# Editing a nanobody against AdhR

Target, AdhR from Lactobacillaceae: MTIDGVAKKFNVTKDTLRYWERIGLLPPIQRNDSGYRDYTEHDMNWVFYIQALRNAGMSIEALIEFVTLYRQGNQTAAARKTLLVDQRQTLLDQ

Starting nanobody, numbered sequentially along its chain: QVQLQESGGGLVQAGGSLRLSCAASGYISDDYIMGWYRQAPGKEREFVAAIFSEGITNYADSVKGRFTISRDNAKNTVYLQMNSLKPEDTAVYYCAALGLSGSDKNYWGQGTQVTVSS

Every structure here is a model, and every verdict on binding is computed from it rather than measured.

## 1. S53T/L100P

Q: The binder's S53, in CDR2, grazes target L84. Its L100, in CDR3, rests against target N45, W46 and Y49, with a backbone hydrogen bond to W46. What does S53T/L100P do?

A: The mutant is predicted to bind far more weakly, and the model finds no reliable placement for it. Proline lacks a backbone NH and restricts the loop, which may matter, but the two edits cannot be separated.

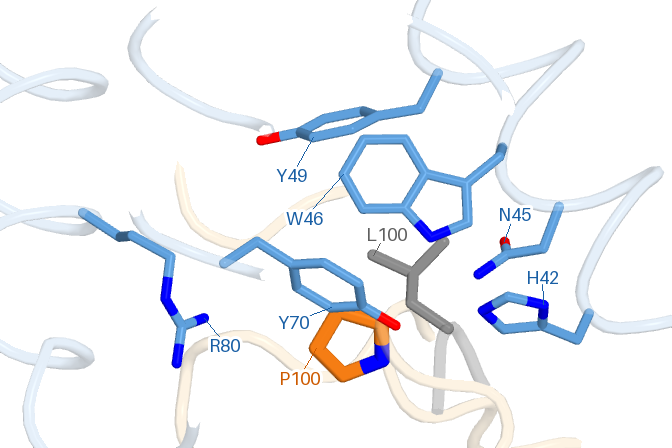
L100P, with the old side chain in gray, the new one in orange, and target residues including N45, W46 and Y49 in blue. Only one of the repeated predictions is pictured each time, with dashes for its possible hydrogen bonds; the text goes by what most predictions agree on, which may be fewer bonds.

## 2. L98E

Q: L98 in the binder's CDR3 only brushes target N45. How does L98E fare?

A: It is computed to be unfavorable. E98 lightly touches target N45 and F48, and binder I56 gains contact with target R88. The new charge finds no partner, so it may cost more than it returns.

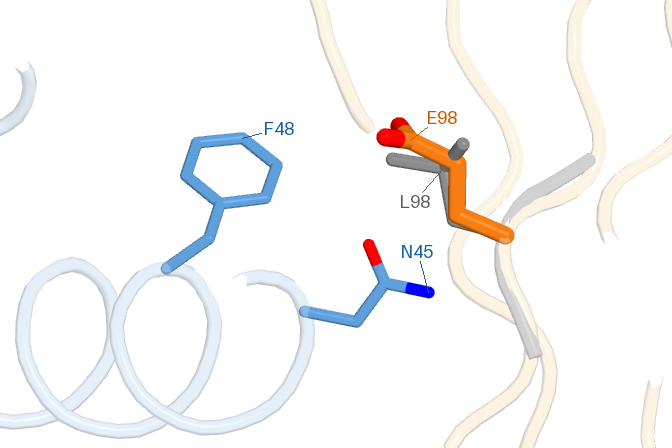
L98E beside target N45 and F48.

## 3. L100Y

Q: What if L100Y alone replaces the binder leucine lying against target N45, W46 and Y49?

A: The modelled interaction gets much weaker, with no dependable pose. A rigid aromatic ring probably suits this spot less well than leucine does.

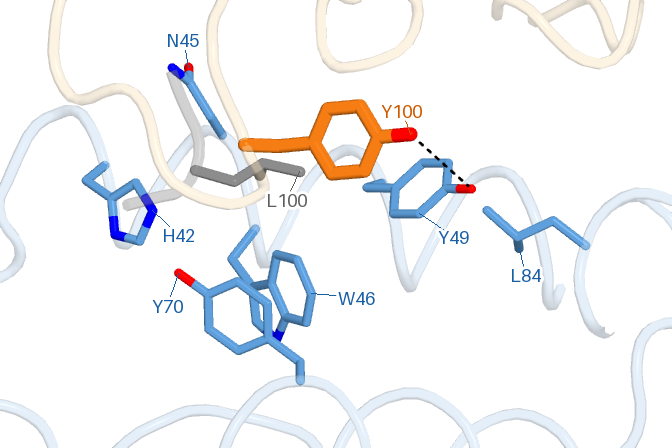
L100Y with target residues including N45, W46 and Y49.

## 4. S101N

Q: The binder's S101, in CDR3, makes backbone hydrogen bonds with target H42 and Y70. Does S101N matter?

A: Predicted binding is essentially unchanged, and the starting design remains the current lead. N101 keeps the H42 bond but not the Y70 bond, and binder D30 loses its salt bridge to target K81. Neither lost link appears decisive.

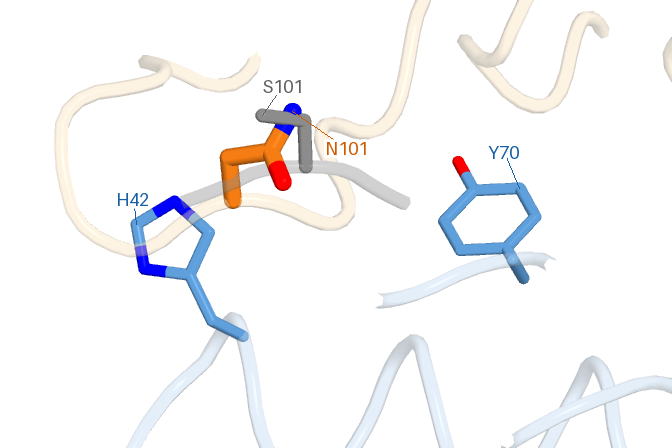
S101N near target H42 and Y70.

## 5. F52S

Q: F52 in the binder's CDR2 sits against target F48, Y49 and A52. What follows from F52S?

A: This mutant is predicted to bind much more weakly. S52 just reaches target Y49. A small polar side chain presumably cannot cover the nonpolar patch that the ring covered.

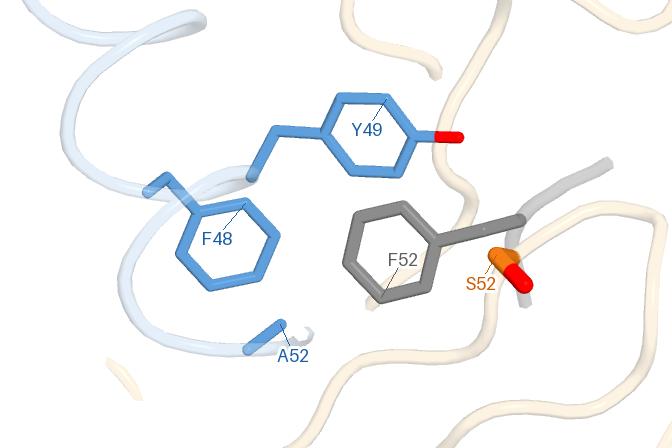
F52S facing target F48, Y49 and A52.

## 6. D30E/N58M

Q: The binder's D30, in CDR1, forms a salt bridge with target K81, and its N58, in CDR2, touches target A52. What comes of D30E/N58M?

A: The pair is computed to be favorable, and this mutant becomes the current lead. M58 spreads across target F48, Q51 and A52, while E30 holds no lasting contact and binder E54 loses target V85. Methionine's wider reach may help, though neither edit is tested alone.

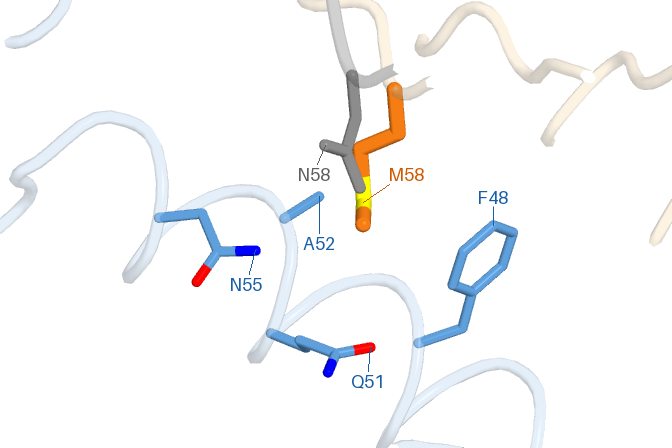
N58M with target F48, Q51, A52 and N55.

## 7. E54G/M58N

Q: The binder's E54, in CDR2, touches target Y49 and L84, hydrogen bonds to Y49, and makes a backbone hydrogen bond with R88. Its M58 covers target F48, Q51 and A52. What does E54G/M58N bring?

A: The modelled interaction gets stronger, so the current lead now carries D30E/E54G, with asparagine back at 58. G54 only skims target L84, V85 and R88, and N58 touches just A52. In CDR1, E30 now forms a salt bridge with target K81, and D31 trades its hydrogen bond to target Y70 for a salt bridge with R80. Glycine may let the binder settle differently, but its share of the gain is not isolated.

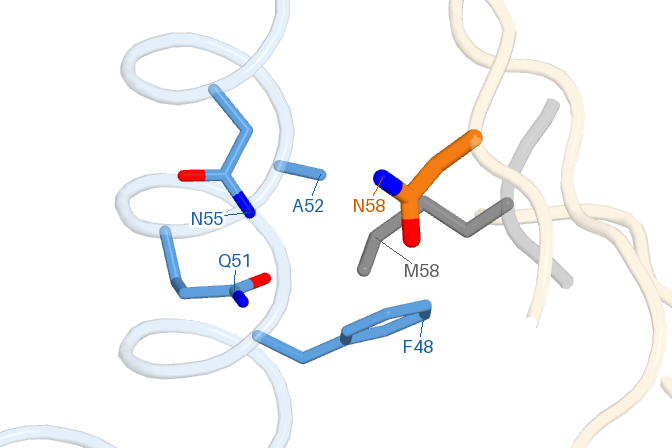
M58N with target F48, Q51, A52 and N55.

## 8. L100P/S101R

Q: In the current lead, L100 keeps its contacts with target N45, W46 and Y49, while S101 lightly touches target H42 and Y70. How does L100P/S101R turn out?

A: It is computed to be strongly unfavorable. P100 loses target Y49 and the backbone bond to W46. R101 hydrogen bonds with target H42 and Y70 but brings its positive charge close to R80. Lost contacts, charge repulsion or both could be responsible.

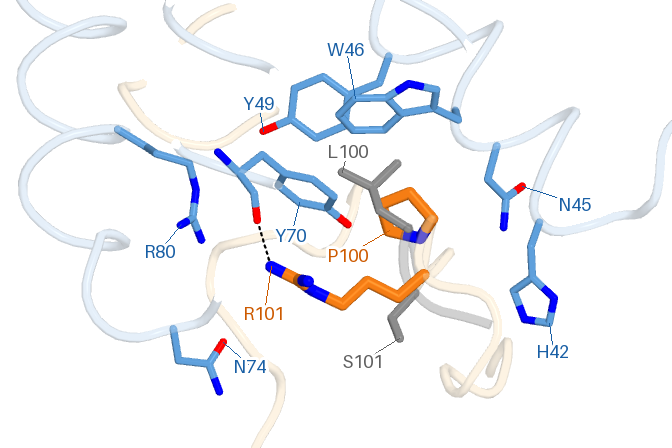
L100P/S101R with target residues including W46, Y49, Y70 and R80.

## 9. L100V/S101W

Q: With binder L100 against target N45, W46 and Y49, and S101 just reaching H42 and Y70, what does L100V/S101W do?

A: Much weaker binding is predicted. V100 keeps target N45 and W46 and adds Y70, but loses Y49, and its backbone bond moves from W46 to Y70. W101 lies against target Y70 and G73, with a backbone bond to H42. The shorter valine or the bulky tryptophan may be displacing the loop.

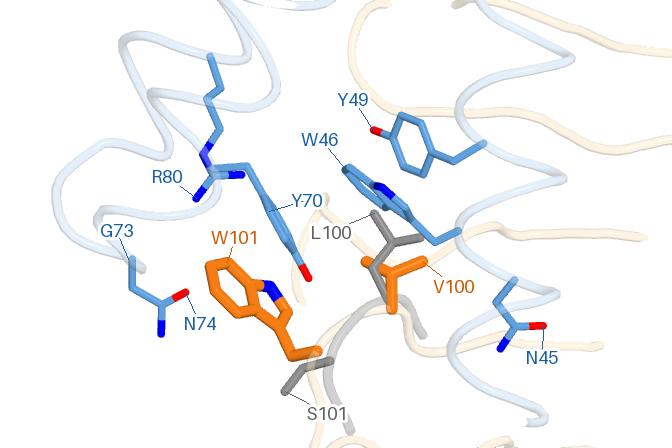
L100V/S101W with target residues including W46, Y49, Y70 and G73.

## 10. S53W/G54D

Q: The binder's S53 grazes target K81 and L84, and its G54 skims L84, V85 and R88. What is the effect of S53W/G54D?

A: The modelled interaction gets far weaker. W53 presses against target K81 and L84, and the backbone bond to R88 passes from binder G55 to D54. Binder D31 exchanges its R80 salt bridge for a hydrogen bond to Y70, and E30 loses close packing with K81. Added bulk or the loss of glycine's flexibility may shift the fit.

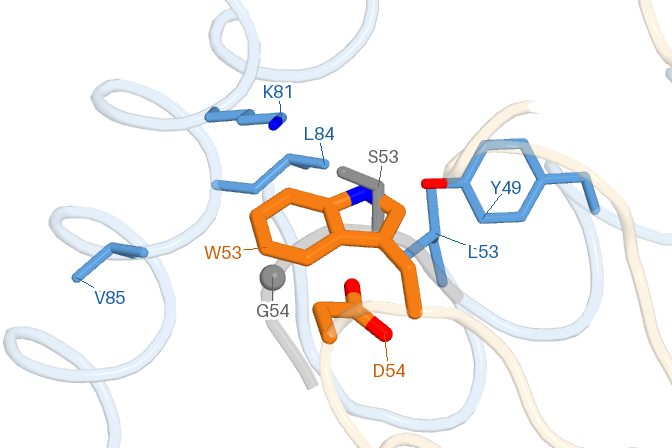
S53W/G54D with target residues including K81, L84 and V85.

## 11. N58W/L100I

Q: The binder's N58 touches only target A52, and its L100 meets N45, W46 and Y49. What happens with N58W/L100I?

A: The mutant is predicted to bind more weakly. Yet W58 reaches target F48, Q51, A52 and N55, and I100 keeps leucine's contacts while adding Y70. The contacts do not explain this result.

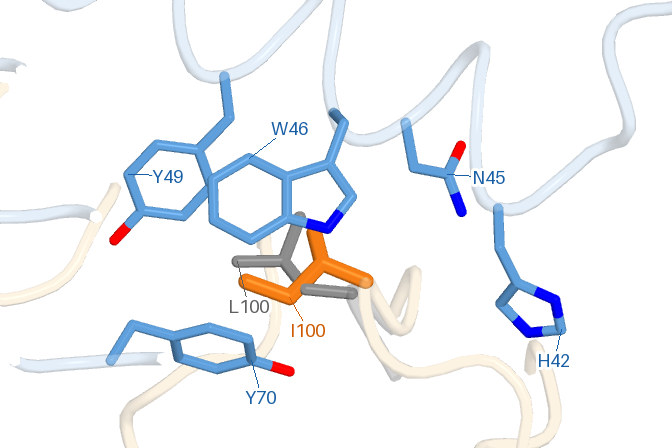
L100I with target residues including N45, W46, Y49 and Y70.

## 12. F52H/G99Q

Q: The binder's F52 covers target F48, Y49 and A52, and its G99, in CDR3, makes a backbone hydrogen bond with N45. How does F52H/G99Q compare with the current lead?

A: It is computed to be very unfavorable, and no trustworthy pose emerges. Histidine is more polar than phenylalanine, and glutamine adds a side chain where the backbone meets the target. Either could disrupt the fit.

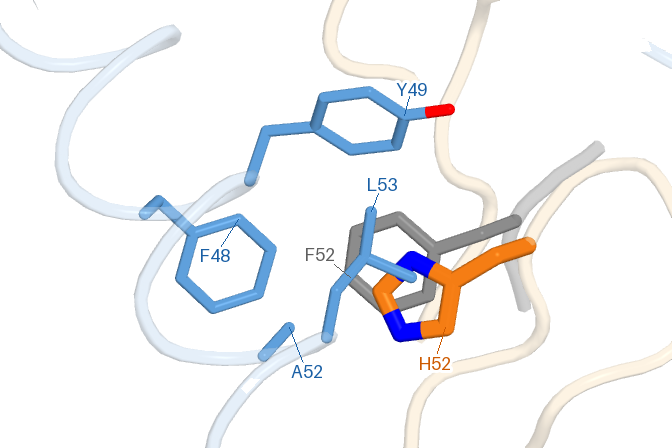
F52H facing target F48, Y49, A52 and L53.

## 13. S53L

Q: The binder's S53 has only slight contact with target K81 and L84. What does S53L do?

A: This mutant is predicted to bind more tightly and becomes the current lead. The new leucine nestles against target F66, R80, K81 and L84, and binder I56 also gains L84. Leucine likely fills a space that serine leaves open, bordered by nonpolar residues and the carbon stems of arginine and lysine.

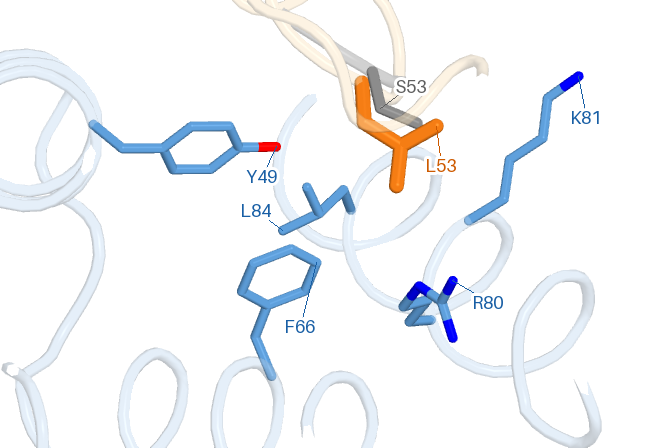
S53L with target residues including F66, R80, K81 and L84.

## 14. I33G

Q: I33 in the binder's CDR1 lies against target N45, F48 and Y49. What about I33G?

A: The modelled interaction gets much weaker. G33 hardly reaches target Y49, binder L53 loses F66, and binder L100 loses N45. New contacts from binder D31 to Y49 and L98 to F48 do not compensate. Isoleucine probably both covers the target and supports the neighboring loops.

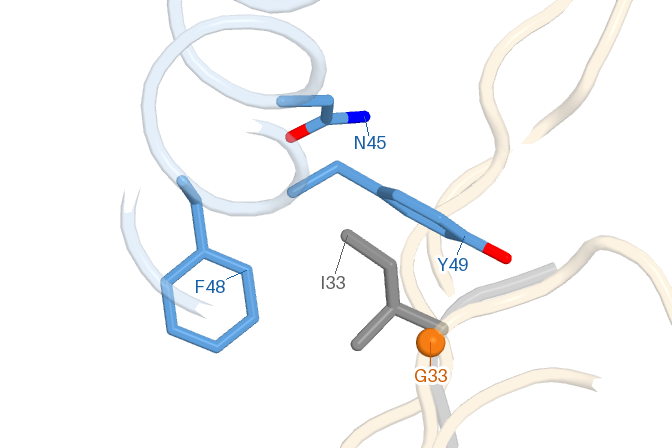
I33G beside target N45, F48 and Y49.

## 15. F52Y/G54D

Q: The binder's F52 now touches target F48, Y49, A52 and L53, while G54 still skims L84, V85 and R88. What does F52Y/G54D yield?

A: Binding is predicted to be far weaker. Y52 keeps only target Y49 and A52, D54 rests against L84, and binder L53 loses F66 and R80. The added hydroxyl may not suit the nonpolar patch, or aspartate may reshape CDR2. Both mutants containing G54D fare poorly, but each carries another edit.

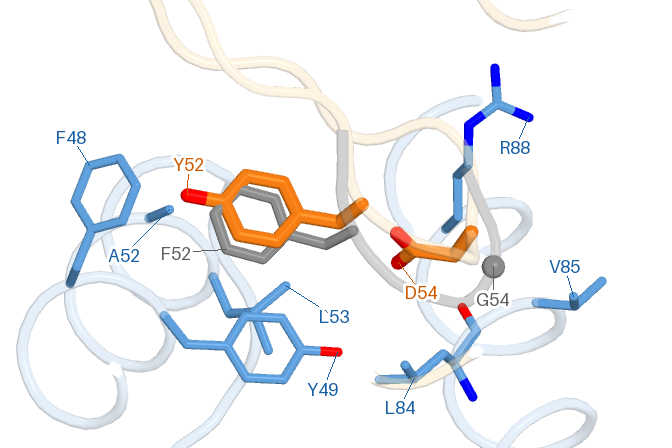
F52Y/G54D with target residues including F48, Y49, A52 and L84.

## 16. I33L/L100Y

Q: The binder's I33 meets target N45, F48 and Y49, and its L100 meets N45, W46, Y49 and now Y70. What results from I33L/L100Y?

A: The combination is computed to be strongly unfavorable. L33 loses target N45 and Y100 loses Y70, while binder F52 loses F48 and binder L53 loses F66. L100Y was damaging alone in an earlier lead, so it may suffice here, and the effect of I33L remains unknown.

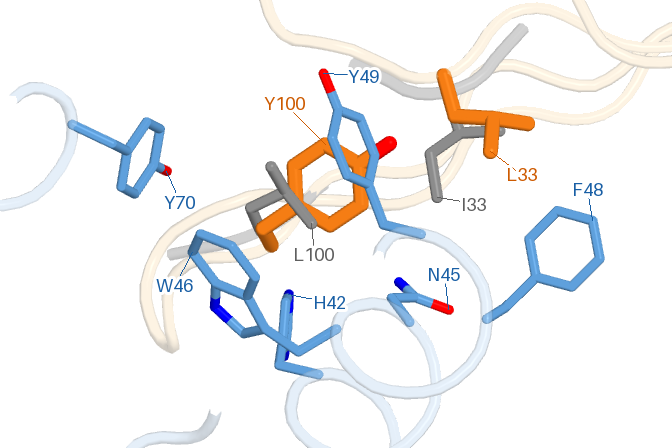
I33L/L100Y with target residues including N45, F48, Y49 and Y70.

## What the predictions favor against AdhR

The best design overall carries D30E/S53L/E54G and is predicted to bind far more tightly than the start, with a confidently modelled interface.

Its sequence: QVQLQESGGGLVQAGGSLRLSCAASGYISEDYIMGWYRQAPGKEREFVAAIFLGGITNYADSVKGRFTISRDNAKNTVYLQMNSLKPEDTAVYYCAALGLSGSDKNYWGQGTQVTVSS

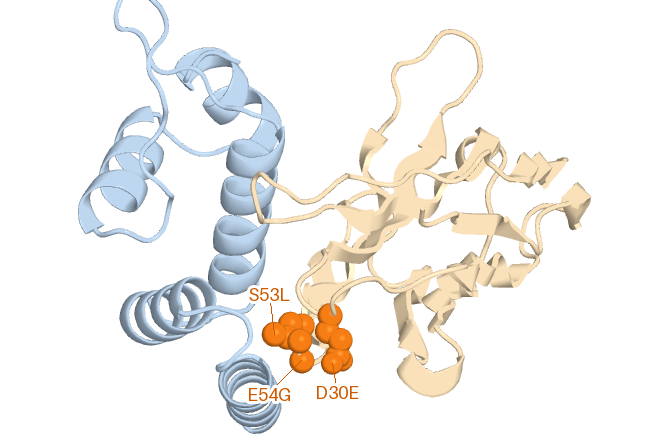
The final complex, with the target in pale blue, the binder in pale orange, and side chains that differ from the start as orange spheres.

The predictions favor close nonpolar cover of the target's helical surface around F48, Y49 and A52. The binder supplies it with isoleucine at 33 and phenylalanine at 52, supported by F47 and A50. Leucine at binder position 100 suits target N45, W46, Y49 and Y70, and every mutant replacing it is computed to be unfavorable, though only tyrosine is tested alone. Leucine at binder position 53, against target F66, R80, K81 and L84, is the one gain traced to a single edit.

Around this core, the favored design has glycine at 54 and acidic residues at 30 and 31 to pair with target K81 and R80. Its CDR3 backbone hydrogen bonds with target H42, N45 and W46, and asparagine serves about as well as serine at 101.

The predictions argue against stripping the side chain at binder position 33, or placing serine at 52, tyrosine at 100 or glutamate at 98. Proline at 100, aspartate at 54 and a positive charge near target R80 are suspect, but appear only in paired edits. Extra contacts from larger side chains do not by themselves signal tighter predicted binding.